Editing a minibinder against a SnoaL-like domain-containing protein

The starting design was a 74-residue minibinder, modelled with an N-terminal loop running along one of the target's strands and its first helix lying across a neighbouring patch of helix and strand. The target was a SnoaL-like domain-containing protein, possibly just one domain of it. All structures and binding effects described here were computed, and none was measured in a laboratory.

Target sequence: MTTDSPAQTVQRLFPLLAEGNSAEAAALFADSVSFSIPHPPGIPWVPEVHSAEDMRTFFELLQTHVQAKEFDLRQVIAEGDDVVLIGRMVSQVKKTGRDIDTAFALHATVQDGLITRYHLYEDSYAVAQAYFGD

Starting design: PSFRVKFGESGKVKALFFEMLIELNAYEEEVRRSGLSEEEVERILEEAYREAHEELEREAREIEREERRERRRR

The predicted pose of the binder on its target:
Amino acid sequence: MTTDSPAQTVQRLFPLLAEGNSAEAAALFADSVSFSIPHPPGIPWVPEVHSAEDMRTFFELLQTHVQAKEFDLRQVIAEGDDVVLIGRMVSQVKKTGRDIDTAFALHATVQDGLITRYHLYEDSYAVAQAYFGD
Amino acid sequence: PSFRVKFGESGKVKALFFEMLIELNAYEEEVRRSGLSEEEVERILEEAYREAHEELEREAREIEREERRERRRR
């Protein structure tokens, strides 16, 4: 009764990440994490992730390399332990100054109040154009 | 209704946006479970989103002013 729903749990990542609190964001994850972000080869902010500690590394890499510019959450779908957030976001690549403007879906699973799955689906062509393009 | 804003560089404004978004989503779930008609649910939610957007704009502007003042003092 007093615990957040899975959808609320996942969404609590965002204010923490917005303030650069990667340690507190990672504390929302279980010890073992299923992680997937399809991406072009050579993107420096998508490490191999298996644990909450690796999630902290991922969030720190995001903060190092990208800056959020716009966020539009269009739909939250929740079923049992699973949550899918659907929207559109714009992030600037700090190295190049170019924007990644992409629709996204984030599939998370929450078990015992901790996130066990973080699977992000976004436009990898937009990522490649922003990071590698001239 | 939608709840979005273009961010400046302020992490505090971004965090406020996301905190308000979390509260709006929880409120929407509560309203949809209330037994009210769909027409009344939509009216309530449209008003809530409008008010949240106005509040965000007011608070974001104040946060950004304070951050600019702090930068000048440093």

In the binder's loop, Arg4 formed a salt bridge with target Asp72, and Lys6 rested on target Glu70. Binder Phe7 covered the target strand from Ala68 to Phe71 and shared a backbone hydrogen bond with its Lys69. From the binder's first helix, Ala15, Phe18, Glu19 and Ile22 gathered around target Pro15, while Phe17 and Leu21 met target Phe71 and Leu73, respectively. Further along, binder Asn25 made a hydrogen bond to target Gln11.

Each design below was made by editing the best one so far, called the parent, and was compared with it. Edits always refer to binder residues.

1. The first design combined p.Arg4Asn/p.Phe18Gln. Arg4 supplied the salt bridge to target Asp72, and Phe18 lay against the target's Phe14, Pro15, Ala18 and Phe71. With both edits, the complex was predicted to be more tightly bound, and this design became the parent. Asn4 still touched Asp72, without the salt bridge, and Gln18 kept the ring's partners except Ala18. Glutamine can lay its methylene groups against nonpolar neighbours while its amide reaches toward water, which may suit this spot, though neither edit can be credited separately.

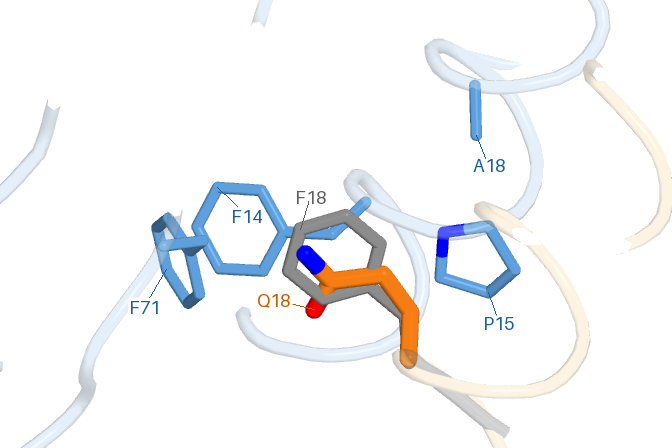
The p.Phe18Gln edit beside target Phe14, Pro15, Ala18 and Phe71, with the old side chain in gray, the new one in orange and target residues in blue. Here and below, any dashes link polar atoms that lie close in one sampled model; the description keeps to bonds found in a majority of the models.

2. Next came p.Gln18Leu, at the helix position touching target Phe14, Pro15 and Phe71. The complex was expected to be far less stable, and the parent stayed. The variant could not be placed reliably on the target, so there were no new contacts to read. Since both phenylalanine and glutamine had been accommodated, shape seems a likelier explanation than polarity: leucine's forked end may fit poorly where a flat ring or amide can sit.

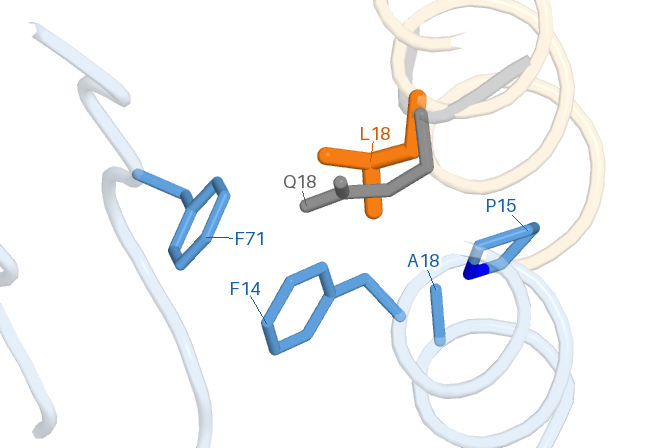
The p.Gln18Leu edit with target Phe14, Pro15, Ala18 and Phe71.

3. The edit p.Ile22Val shortened a helix residue that lay across target Gln11, Arg12 and Pro15. This variant was predicted to bind far less tightly than the parent and was dropped. Its position on the target was uncertain. Valine has just one carbon fewer, so isoleucine's extra reach may be needed to meet the target helix.

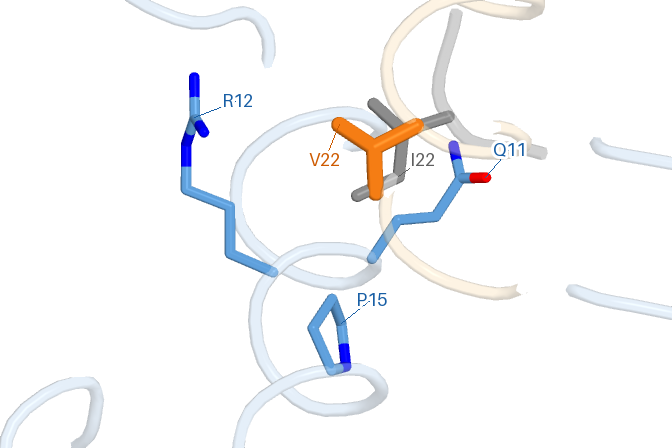
The p.Ile22Val edit with target Gln11, Arg12 and Pro15.

4. In the loop, p.Val5Ile lengthened a residue that only grazed target Lys69, Glu70 and Phe71. The edit was predicted to help binding, and it was carried forward. Ile5 brushed the same residues just as lightly, so the contacts did not explain the gain. A slightly larger nonpolar side chain might steady the binder's own loop.

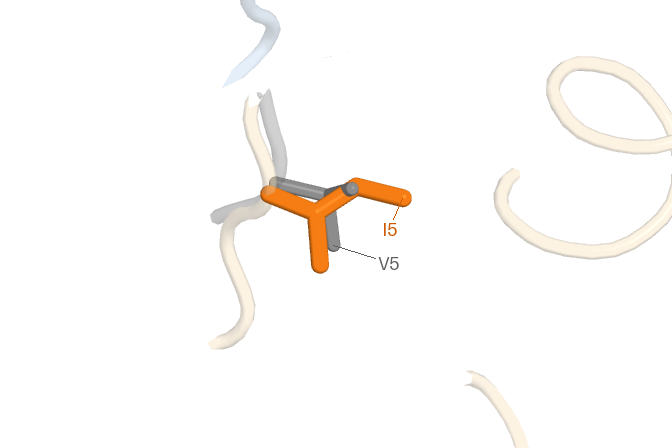
The p.Val5Ile edit, with no target residue near enough to be drawn.

5. This design paired p.Glu9Arg/p.Ile22Leu. Glu9, in the loop, skimmed target Gln67, while Ile22 in this parent rested on target Gln11 and Pro15. With the pair, the modelled complex seemed far more loosely bound, and both edits were discarded. No dependable binding arrangement emerged. Leucine branches at a different point from isoleucine and may have fitted poorly, but the charge reversal at position 9 could equally have been responsible.

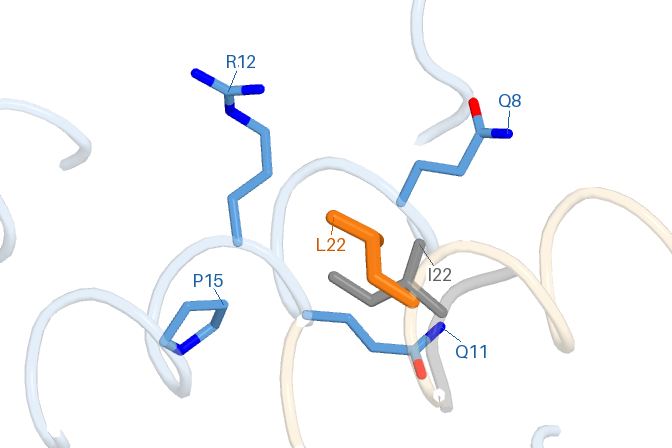
The p.Ile22Leu edit with target Gln8, Gln11, Arg12 and Pro15.

6. The edit p.Glu19Leu replaced an acidic helix residue that leaned on target Pro15. The predicted complex was much less stable, so the parent was retained. The binder's placement became unreliable. Glutamate may work here because its stem can touch the proline while its charged tip stays in water, a combination leucine cannot offer.

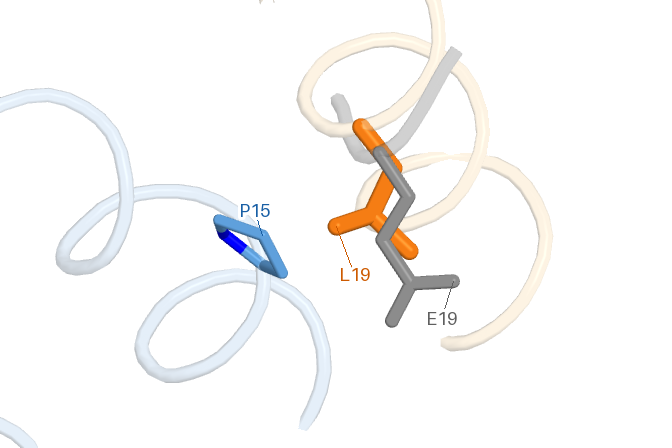
The p.Glu19Leu edit near target Pro15, with the variant laid onto the earlier design's pose.

7. Two helix positions changed in p.Lys12Tyr/p.Phe17Leu. Lys12 had slight contact with target Glu19, and Phe17 sat against target Phe71. The variant was computed to bind much more weakly than the parent and was set aside. It had no trustworthy pose. The edits removed both a positive charge near an acidic residue and a contact between aromatic rings, and either loss might have mattered.

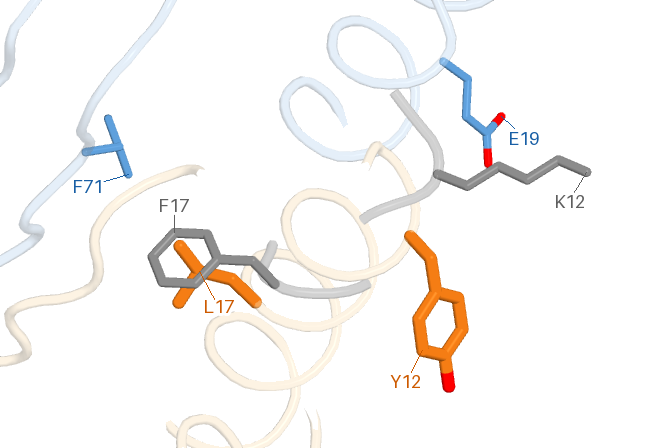
The p.Lys12Tyr/p.Phe17Leu edits with target Glu19 and Phe71.

8. The pair p.Gly11Ala/p.Ala15Glu enlarged two small helix residues. Gly11 brushed target Ala18 and Glu19, and Ala15 nestled against target Pro15 and Glu19. Together the edits were predicted to hurt binding badly, and neither was kept. The model did not settle on a convincing complex. Added bulk may have held the helices apart, and the new glutamate may have repelled target Glu19, but the two edits' effects could not be separated.

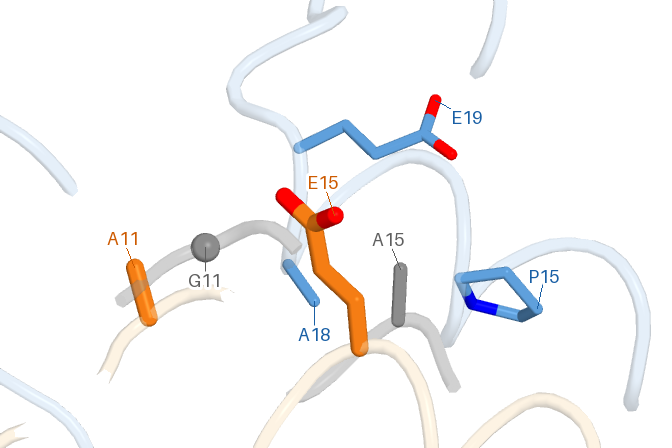
The p.Gly11Ala/p.Ala15Glu edits with target Pro15, Ala18 and Glu19.

9. With p.Glu9His, the loop residue skimming target Gln67 was changed on its own. The complex appeared far more loosely bound in the prediction, and the parent stood. Where the variant would sit was unclear. Glutamate's faint contact with the target did not account for so large an effect, which may instead have involved the shape of the loop.

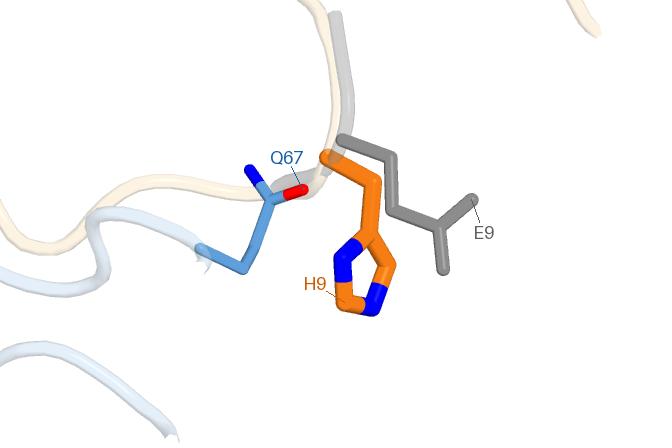
The p.Glu9His edit with target Gln67.

10. The edit p.Phe17Trp put a larger aromatic ring on the helix position facing target Phe71. The resulting complex was expected to be far less stable, and the edit was dropped. No reliable pose was found. Together with the leucine in design 7, which came with a second edit, this suggested a space suited to phenylalanine's particular size and shape.

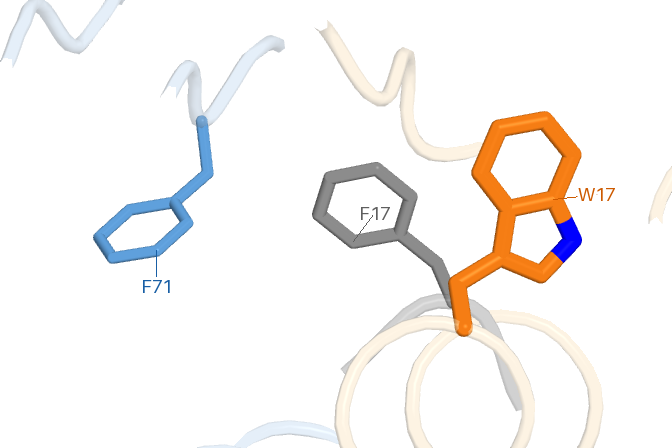
The p.Phe17Trp edit with target Phe71.

11. Near the N-terminus, p.Ser2Arg replaced a loop residue in glancing contact with target Asp72. This variant was predicted to bind about as tightly as the parent, which stayed in place. Arg2 lay against target Arg74. A new contact at a probably mobile chain end may be worth little, especially between like charges.

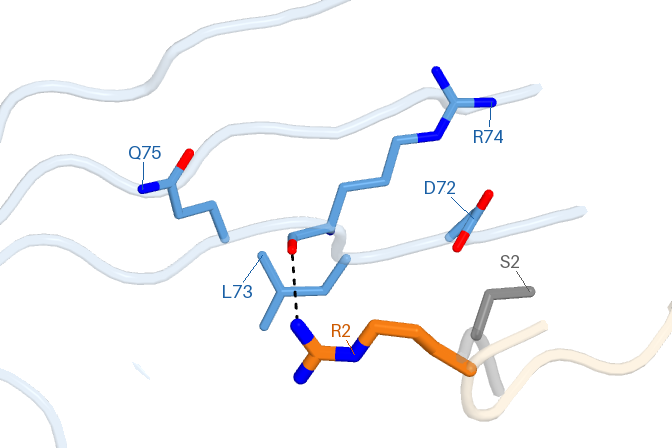
The p.Ser2Arg edit with target Asp72, Leu73, Arg74 and Gln75.

12. The next design carried p.Gly8Asn/p.Glu19Asp. Gly8, in the loop, just reached target Gln67, and the binder's Glu19 rested on target Pro15. The pair was predicted to be very damaging to binding and was not kept. The binder could not be positioned with any certainty. Aspartate keeps the charge but shortens the stem, which would fit the idea from design 6 that position 19 needs both reach and polarity. However, losing glycine's backbone freedom could also explain the result.

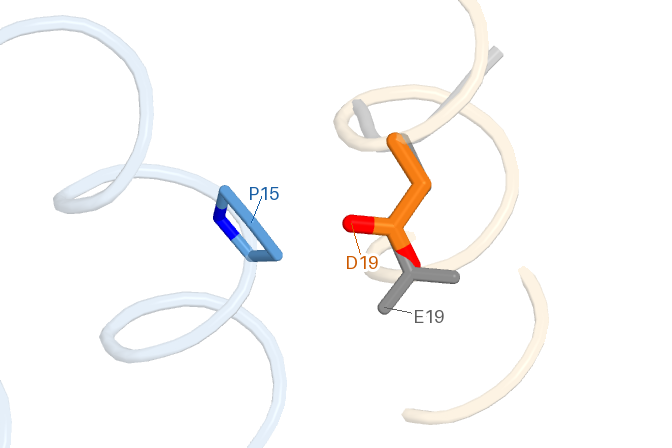
The p.Glu19Asp edit with target Pro15.

13. The edit p.Asn25Val changed a helix residue that had started out hydrogen-bonded to target Gln11 but, in this parent, only brushed the target's Gln11, Leu73 and Val76. With it, the modelled complex seemed far more tightly bound, and the design became the new parent. Val25 sat firmly against Gln11 and Val76. A compact nonpolar side chain probably filled this partly greasy spot better than an amide, which is costly to take out of water without a good hydrogen bond in return.

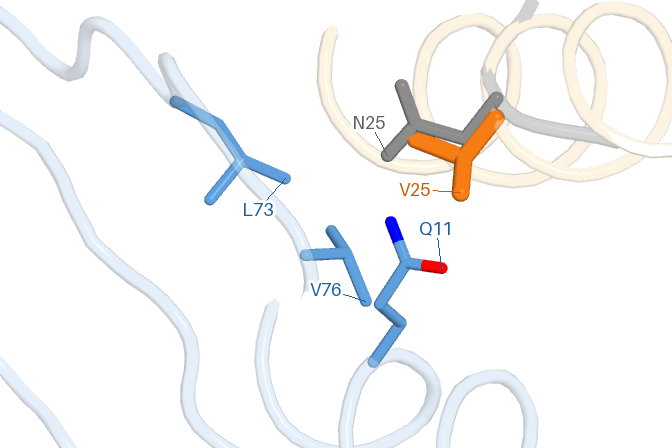
The p.Asn25Val edit with target Gln11, Leu73 and Val76.

14. The edit p.Lys12Asn altered the helix residue lightly touching target Glu19, this time with no accompanying change. The complex was computed to be much less stable, and the parent was unchanged. The variant lacked a credible pose. Both this asparagine and the earlier tyrosine removed a positive charge, so attraction to the target's glutamate may matter more than the slight contact implied.

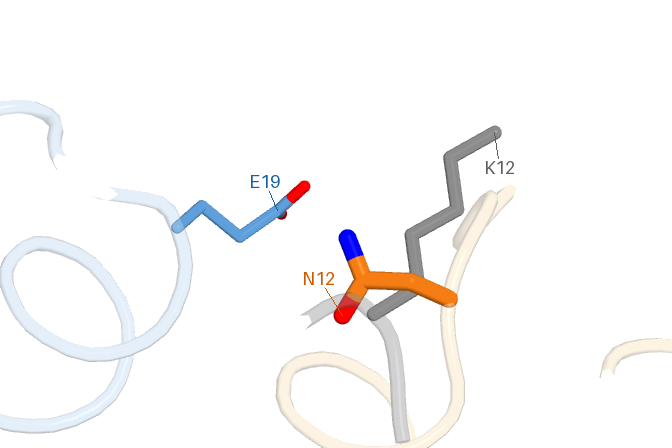
The p.Lys12Asn edit near target Glu19, with the variant laid onto the earlier design's pose.

15. In the same helix, p.Lys14Val replaced a residue that grazed target Ala18, Gln67 and Ala68. The variant's predicted binding was about level with the parent's, and it was not adopted. Val14 made closer contact with Ala18 but no longer reached the strand residues. The small nonpolar gain may simply have balanced what was lost.

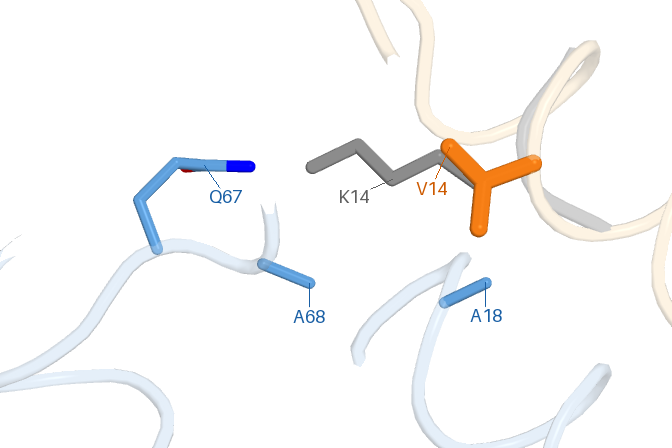
The p.Lys14Val edit with target Ala18, Gln67 and Ala68.

16. The edit p.Glu9Pro returned to the loop position beside target Gln67. It made little difference to predicted binding, and the parent remained. Pro9 touched Gln67 as faintly as glutamate had, so a negative charge was apparently not required. The loop may already bend in a way that suits proline, though the contacts did not show why histidine had fared so differently.

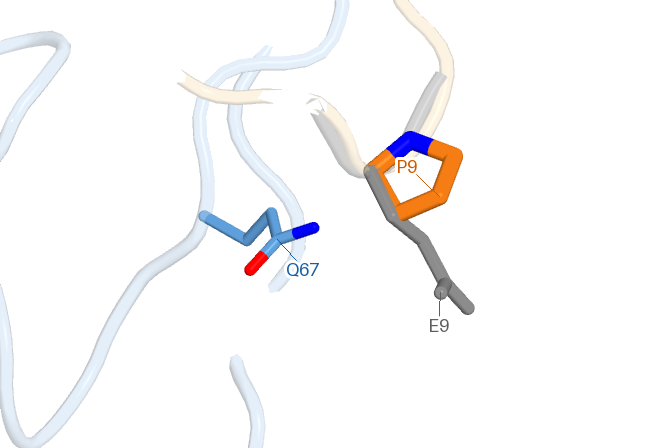
The p.Glu9Pro edit with target Gln67.

17. The edit p.Val25Met lengthened the helix residue seated against target Gln11 and Val76. The predicted complex was far more loosely bound, and valine was retained. The variant had no well-defined place on the target. Methionine is also nonpolar, so its length and flexibility were the likely problem at a site that had accommodated asparagine and favored valine.

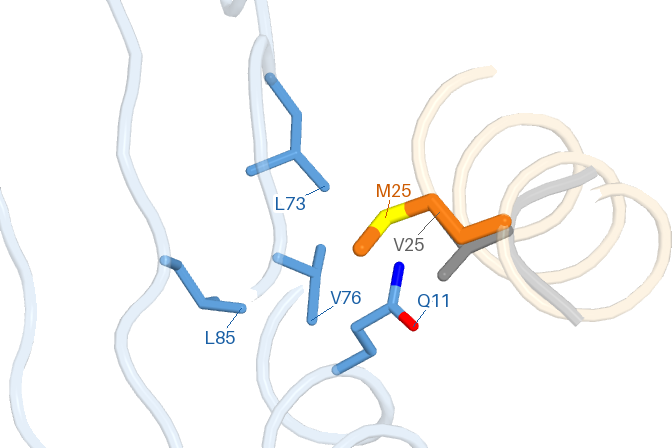
The p.Val25Met edit near target Gln11, Leu73, Val76 and Leu85, with the variant laid onto the earlier design's pose.

The best design overall was design 13, which carried p.Arg4Asn/p.Val5Ile/p.Phe18Gln/p.Asn25Val. It was predicted to bind far better than the starting design, and its interface was modelled with confidence.

Final design: PSFNIKFGESGKVKALFQEMLIELVAYEEEVRRSGLSEEEVERILEEAYREAHEELEREAREIEREERRERRRR

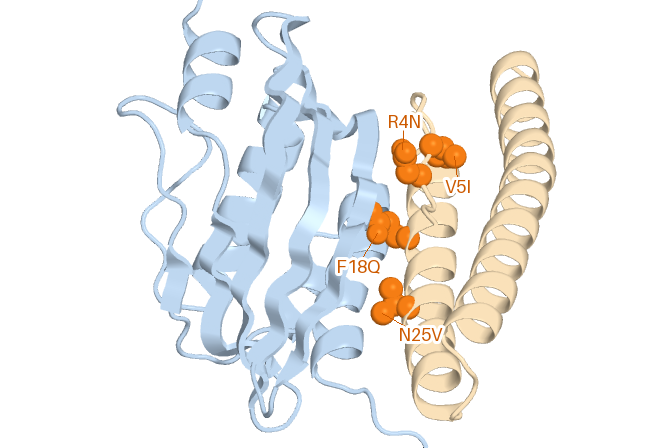
The whole final complex, with the target in pale blue, the binder in pale orange and the side chains that differ from the start as orange spheres.

Against this target, the predictions favor a binder that follows the strand around the target's Phe71 while fitting a helix closely around its Pro15. Binder Phe7, with its backbone hydrogen bond to target Lys69, and Leu21, against target Phe71 and Leu73, remained in the interface, although neither was varied. Binder Asn4 and Lys6 lined the same strand, and the salt bridge at position 4 appeared dispensable. Isoleucine was preferred to valine at position 5, despite little contact with the target.

On the binder's helix, the predictions favor phenylalanine at 17, glutamine rather than leucine at 18, a long polar glutamate at 19, isoleucine at 22 and a compact nonpolar valine at 25. Lysine at 12, near the target's Glu19, looks worth keeping. So do the small residues at 8, 11 and 15, although these were changed only in paired edits. Positions 2 and 14 each accepted a very different side chain without predicted gain, and position 9 accepted proline but not histidine.

The predictions argue against adding bulk at 17 or 25, trimming the side chain at 22, or assuming that a greasier residue will help at 19. This surface appears to reward side chains of the right length and shape more than extra hydrophobic area.